Interviewer: The starting design is an antibody Fv against a WXG100 family type VII secretion target from Microbacteriaceae.

Target: MIITKATLSQAAADLRSAEAQLSQITSELQERGVWTGADADRFQREWNDLVRARLHQAAGLLDATAVITLL

Starting design: VH: DVQLQESGPGLVKPSQSLSLTCSVTGYSITSGGLWSWIRQFPGNKLEWMGYIHYSGRTAFNPSLKSRFSITRDTSKNQFFLKLNSVTTEDTATYYCTRMGPIDLAIQFWGQGTSVTVSS VL: DIQLTQTTSSLSASLGDRVTISCRASQDISYVLNWYQQKPDGTVKLLIYYALDLQSGVPSRFTASGSGRDYSLAISNLEQEDIATYFCQQIRSLPFTFGGGTKLEIK

Backbone model:
């Protein structure tokens, strides 16, 4: 695979899409009442604060790298 | 330990060209990084002017239009700023810097050189 | 061009205080924002990169937060050496713009 602006931007979009799909799984489990209580609440907070933020940070960095990439 | 040092004239007349040199020690300008010029106007506003990538590619702030260029001499480990047709609005402190090619952060700054554009 | 607004241009605080400096982008910049400290003598130091990450050698009393368009730098337990002007910079798109700066004085 050749590294280009387009492939970097696509990788950023794929990271954001993967995060959204993973976050939807836990939201659906909570909406159906399958996973509730203090442990589920703590997991959701940690997911948002540690995983979600880091995935969006990585996606942002891929977009910024695309800016300085020639092809 | 990477060090950058600006040099050049401190006074330039309107309509002339400003030329500055950044001398880099402790790291080769072809080994990595975006070698950049940033200026700070009276009143402390910072403006990114442009970079020369370690591969030799350049990018410039559109606000400088075609007046601005960056070149380099890899044998001397130096890169240069040229700004044509200066006006008093180009009076500023000029910094040369290195932005990391992966972290995209400016860890290394020169000490800055003051340039006044005046008759 | 992406504009960065630091609405507080100057602030004054006491030793030991906690202060927060804000930076708002004109659009979502997805964490691609750096913070710099400029001392009175003109020397500039990188503090925070990628909106959240502390540069090596920077004291842990510096912390950062934010997402989207809104980012903050917090300094706790203020010390005399923190007298400086603080700038944010976005790297999301060219040209790489800076905020207007926030000058911190300690009374």
């Amino acid at each position: 695979m050749i590294i280009t602006k387009a492939t970097l931007s696509q990788a950023a979009a794929d990271l954001r899409s993967a995060e959204a799909q993973l976050s939807q799984i836990t939201s659906e489990l909570q909406e159906r009442g399958v996973w509730t209580g203090a442990d589920a609440d703590r997991f959701q907070r940690e997911w948002n604060d540690l995983v979600r933020a880091r995935l969006h940070q990585a996606a942002g960095l891929l977009d910024a790298t695309a800016v300085i990439t020639l092809l | 330990d990477v060090q950058l040092q600006e040099s050049g004239p401190g006074l330039v007349k309107p309509s002339q060209s400003l030329s500055l040199t950044c001398s880099v020690t402790g790291y080769s300008i072809t080994s990595g990084g975006l070698w950049s010029w940033i200026r700070q106007f009276p009143g402390n506003k910072l403006e990114w002017m442009g970079y020369i990538h370690y591969s030799g590619r350049t990018a410039f702030n559109p606000s400088l239009k075609s007046r601005f260029s960056i070149t380099r001499d890899t044998s001397k480990n130096q890169f240069f700023l040229k700004l044509n047709s200066v006006t008093t609005e180009d009076t500023a402190t000029y910094y040369c810097t290195r932005m990391g090619p992966i972290d995209l952060a400016i860890q290394f700054w020169g000490q800055g050189t003051s340039v006044t554009v005046s008759s | 061009d992406i504009q960065l607004t630091q609405t507080t241009s100057s602030l004054s605080a006491s030793l030991g205080d906690r202060v927060t400096i804000s930076c708002r982008a004109s659009q979502d910049i997805s964490y691609v924002l750096n913070w710099y400290q400029q001392k009175p003598d003109g020397t500039v130091k990188l503090l925070i990169y990628y909106a959240l990450d502390l540069q090596s050698g920077v004291p842990s009393r510096f912390t950062a937060s934010g997402s989207g368009r809104d980012y903050s730098l917090a300094i706790s337990n203020l010390e005399q050496e923190d007298i400086a002007t603080y700038f944010c910079q976005q790297i999301r798109s060219l040209p790489f713009t800076f905020g207007g700066g926030t000058k911190l004085e300690i009374k």

With each chain numbered sequentially, how does it sit?

Designer: Along a mostly helical stretch. VL covers target residues from A53 to V67, with salt bridges from VL D53 to target R54 and VL R92 to target D63. VH meets target A64, I68 and the loop residue L70. All structures and outcomes here are computed predictions, untested by experiment.

Interviewer: How does the first candidate, VL Y31F with S93W, fare?

Designer: Y31 rests against target A53, H56 and Q57, while S93 grazes target V67. The pair underperforms badly in silico. No reliable pose emerges, so neither substitution can be singled out.

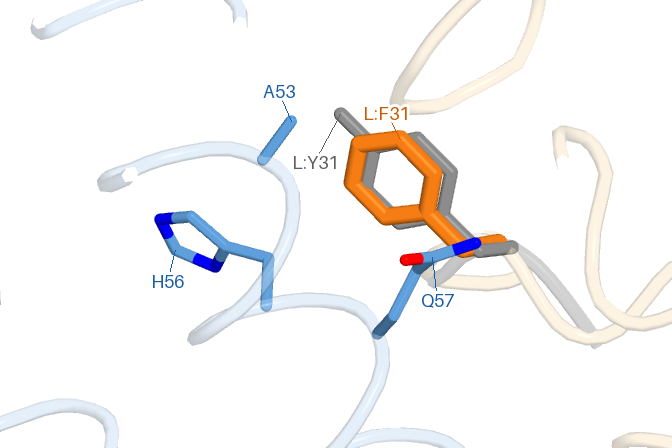
VL Y31F near target A53, H56 and Q57, with the old side chain gray, the new orange and target residues blue. Only one of the repeated predictions is pictured each time, with dashes for its possible hydrogen bonds; the description keeps to bonds found in a majority of the models.

Interviewer: And VL L52Y?

Designer: L52 skims target R54 and Q57. Predicted affinity decreases sharply. The binder's placement becomes uncertain; perhaps tyrosine fits this edge poorly.

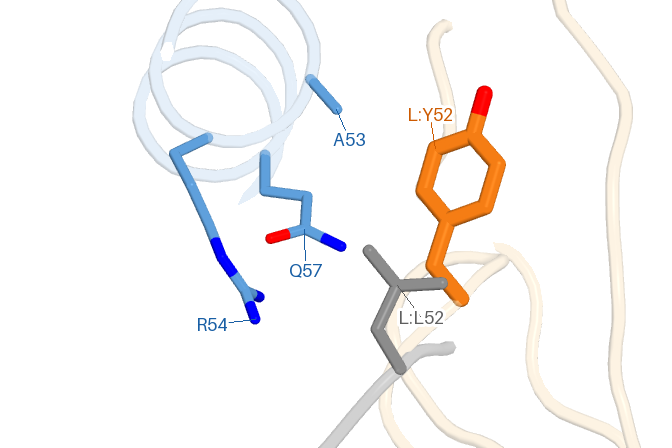
VL L52Y beside target A53, R54 and Q57.

Interviewer: What about VH P101D?

Designer: P101 only brushes target I68. This candidate outperforms the start in silico and becomes the best design so far. Aspartate touches I68 just as lightly, so contacts don't explain the gain.

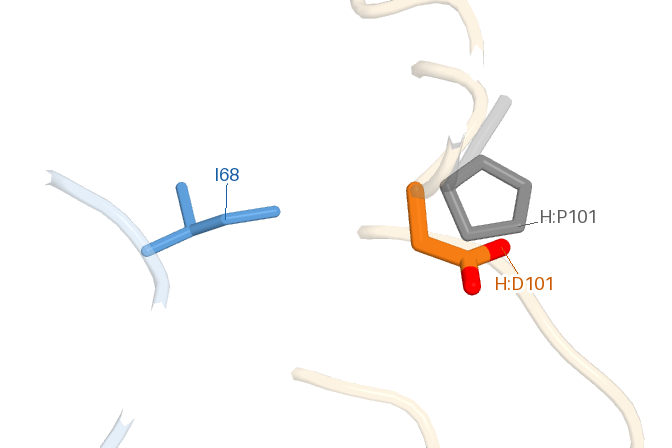
VH P101D near target I68.

Interviewer: What does adding VL V32F do?

Designer: V32 sits against target G60 and A64. The substitution is expected to reduce affinity greatly, and yields no dependable pose. Those small residues probably let the helix approach too closely for a ring to fit.

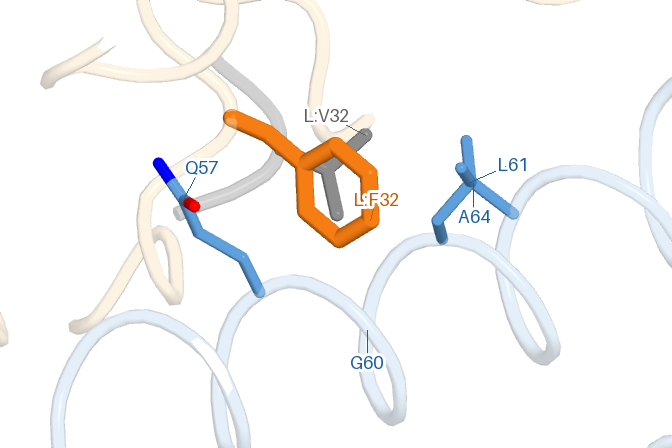
VL V32F with target Q57, G60, L61 and A64.

Interviewer: And VH R57V with D103F?

Designer: R57 hydrogen-bonds to the target's I68 backbone and leans on its L70; D103 has no lasting contact. The candidate is far inferior by the score, without a convincing pose. Losing that bond may contribute, but the effects aren't separated.

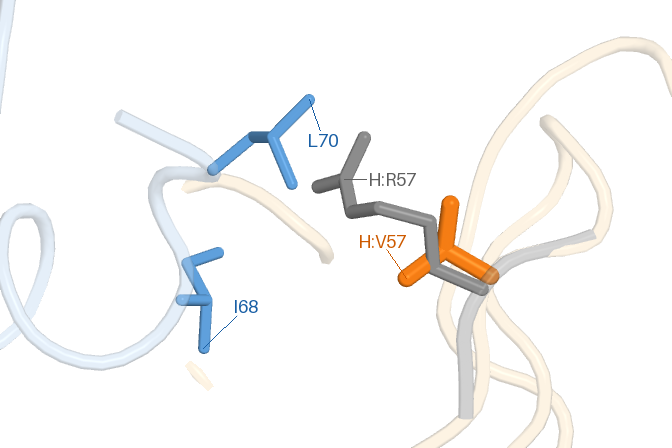
VH R57V, laid onto the earlier design's pose, near target I68 and L70.

Interviewer: How about VL R92K with F96I?

Designer: R92 pairs with target D63, and F96 touches target V67. Predicted affinity is about unchanged, so neither is kept. K92 loses the salt bridge and I96 meets target I68. Hydrogen bonds elsewhere rearrange, possibly compensating.

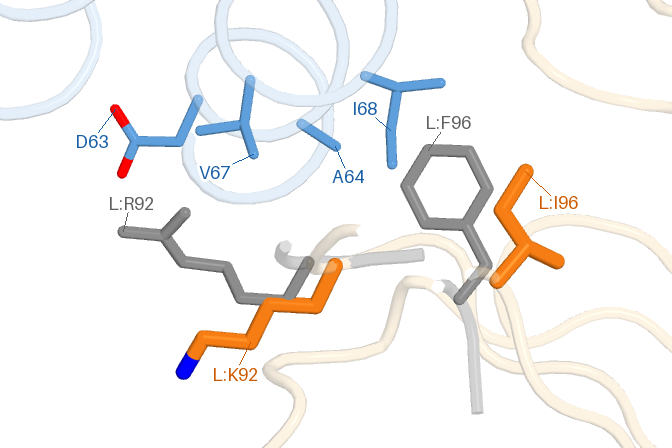
VL R92K and F96I with target D63, A64, V67 and I68.

Interviewer: What happens with VH I102Q and VL Y50I?

Designer: VH I102 grazes target L61. VL Y50 lies against target Q57 and L61, with a backbone hydrogen bond to Q57. Predicted affinity increases, and both are carried forward. The new residues keep those contacts, while VH R57 loses its hydrogen bond, leaving the gain unexplained.

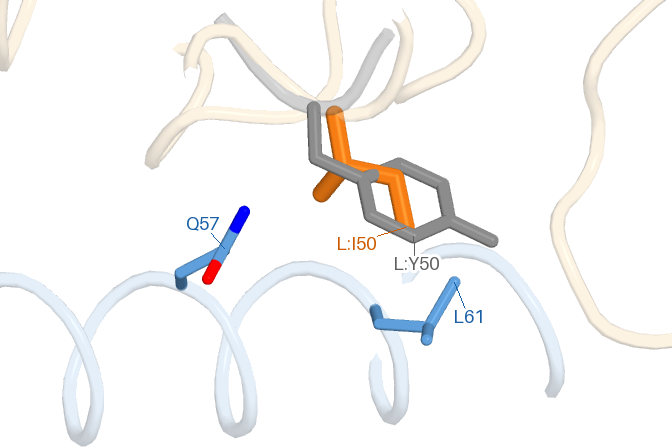
VL Y50I beside target Q57 and L61.

Interviewer: And VL Y31F with L52F?

Designer: Y31 covers target A53, H56 and Q57, and L52 now rests on target R54. This underperforms the best design so far in silico. F31 loses target A53, while F52 spans target A53, R54 and Q57. VL S30 loses hydrogen bonds to target R16 and H56, and VL R92 its salt bridge, which may outweigh the added packing.

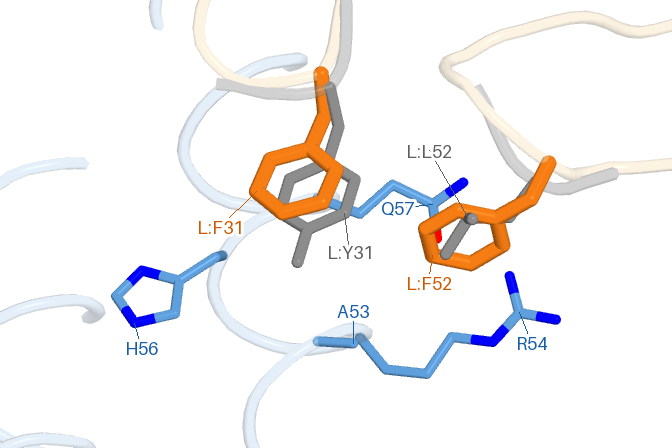
VL Y31F and L52F with target A53, R54, H56 and Q57.

Interviewer: What about VH R57S with L104I?

Designer: R57 touches target L70; L104 meets target L61, A64 and I68. The candidate is about level by the score and is set aside. I104 adds target T65. S57 scarcely reaches L70, but VH H53 picks up that contact, perhaps filling in.

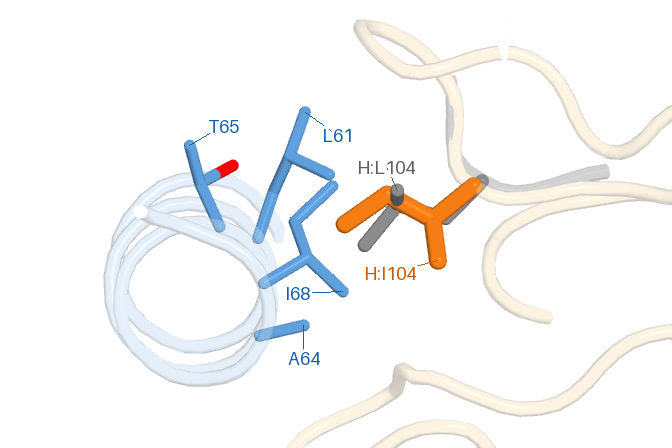
VH L104I among target L61, A64, T65 and I68.

Interviewer: And VL I50L with S93D?

Designer: I50 contacts target Q57 and L61, while S93 skims target V67. The pair is superior by the score, and both join the best design so far. Their contacts persist, though VH L104 loses target I68 and VL F96 loses V67. Leucine may fit the helix better, but the aspartate could equally be responsible.

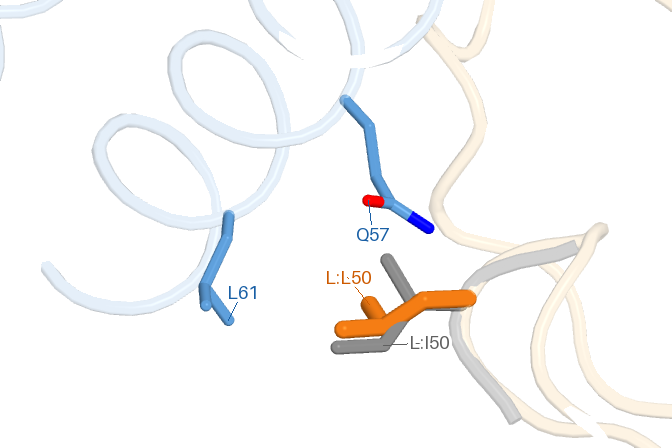
VL I50L against target Q57 and L61.

Interviewer: How does VH L104G with VL D53E do?

Designer: VH L104 covers target L61 and A64. VL D53 pairs with target R54 and hydrogen-bonds to target Q57. Predicted affinity decreases steeply. E53 keeps both interactions, whereas G104 merely brushes target I68, so lost hydrophobic packing is the likelier cause.

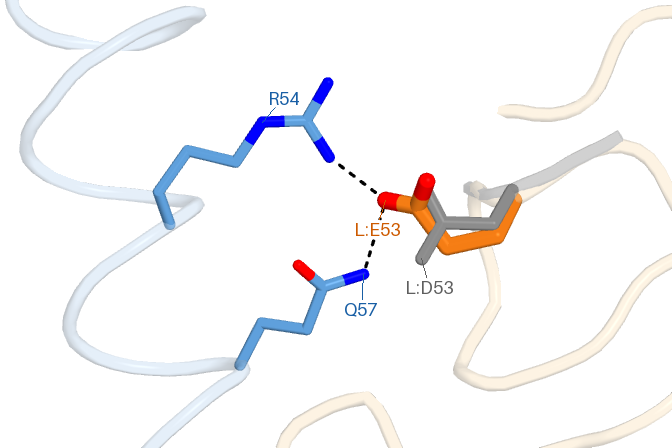
VL D53E beside target R54 and Q57.

Interviewer: What do VH R57V and D103F do in this background?

Designer: R57 now only leans on target L70, and D103 still lacks a steady partner. This time the pair roughly ties in silico and isn't kept. V57 holds L70, and F103 grazes target L61. Arginine may be more replaceable with its hydrogen bond already gone.

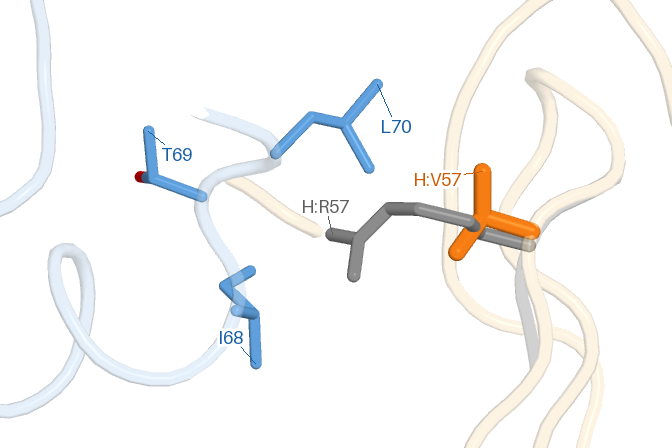
VH R57V near target I68, T69 and L70.

Interviewer: And VH R57S with VL Y31H?

Designer: VH R57 meets target L70, and VL Y31 target A53, H56 and Q57. Predicted affinity hardly moves, so the best design so far stands. S57 largely releases L70, while H31 retains A53 and Q57, suggesting a smaller polar ring can serve.

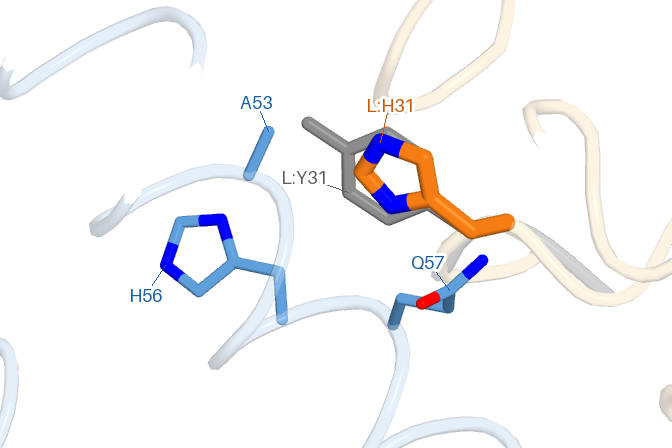
VL Y31H with target A53, H56 and Q57.

Interviewer: What about VH L34W with VL D53K?

Designer: VH L34 rests on target I68, and VL D53 engages target R54 and Q57. Together they are expected to reduce affinity severely. W34 still meets I68, but K53 loses the salt bridge and hydrogen bond, and neighbouring VL packing loosens. Repulsion between lysine and R54 is plausible, though tryptophan may contribute.

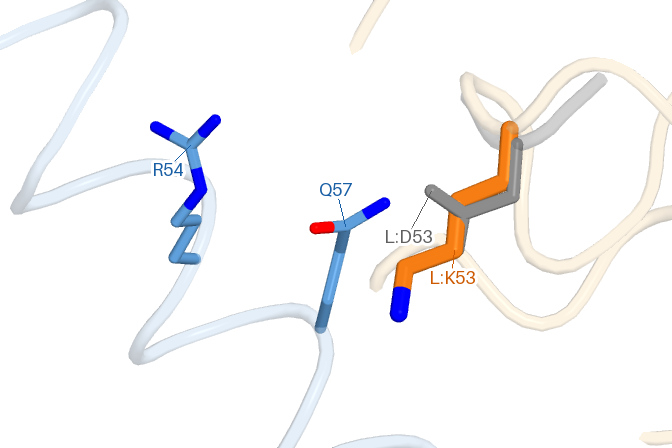
VL D53K near target R54 and Q57.

Interviewer: And VH R57W with VL D93W?

Designer: VH R57 lies against target L70, and VL D93 lightly touches target V67. The candidate underperforms heavily in silico, with no trustworthy pose. Both candidates with tryptophan at VL 93 fare this way, hinting at crowding, but neither isolates it.

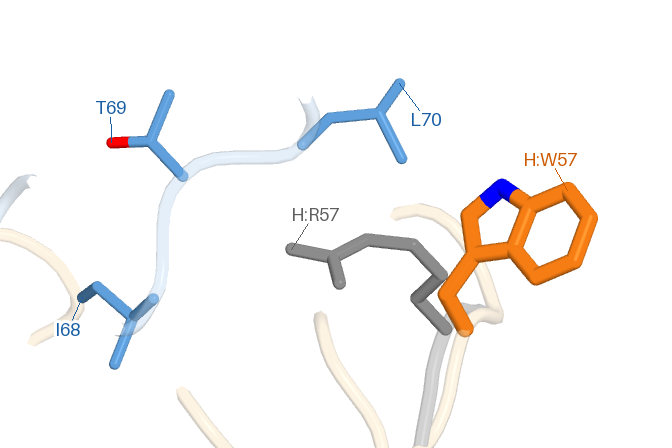
VH R57W, laid onto the earlier design's pose, beside target I68, T69 and L70.

Interviewer: Which design is best overall?

Designer: The one carrying VH P101D and I102Q with VL Y50L and S93D. It is far superior to the start by the score, and its interface is predicted with moderate confidence.

Final design: VH: DVQLQESGPGLVKPSQSLSLTCSVTGYSITSGGLWSWIRQFPGNKLEWMGYIHYSGRTAFNPSLKSRFSITRDTSKNQFFLKLNSVTTEDTATYYCTRMGDQDLAIQFWGQGTSVTVSS VL: DIQLTQTTSSLSASLGDRVTISCRASQDISYVLNWYQQKPDGTVKLLIYLALDLQSGVPSRFTASGSGRDYSLAISNLEQEDIATYFCQQIRDLPFTFGGGTKLEIK

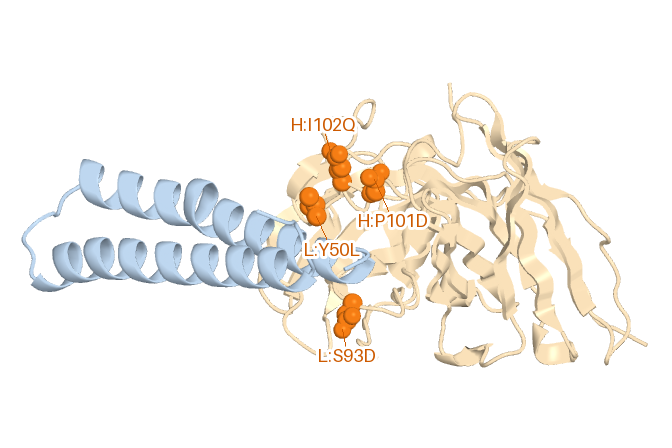
The whole final complex, target pale blue and binder pale orange, with side chains that differ from the start as orange spheres.

Interviewer: What does this target want from a binder?

Designer: The predictions favor compact hydrophobic side chains along its helix: VL V32 at target G60 and A64, VL L50 and VH L104 at target L61, VL L94 at target V67, and VH L34, alongside the ring of VH Y51, at target I68.

Around these, they favor an acid at VL 53 facing target R54, a polar ring at VL 31, and hydrogen bonds from VL S30. VL R92 pairs with target D63 but appears replaceable, as does VH R57 in some backgrounds. Polar residues suit the marginal positions VH 101, VH 102 and VL 93, though only D101 shows a gain alone.

The predictions argue against phenylalanine at VL 32 and tyrosine at VL 52. Less certainly, since the evidence comes from paired substitutions, they disfavor glycine at VH 104, lysine at VL 53, phenylalanine at VL 31 or 52, and tryptophan at VL 93.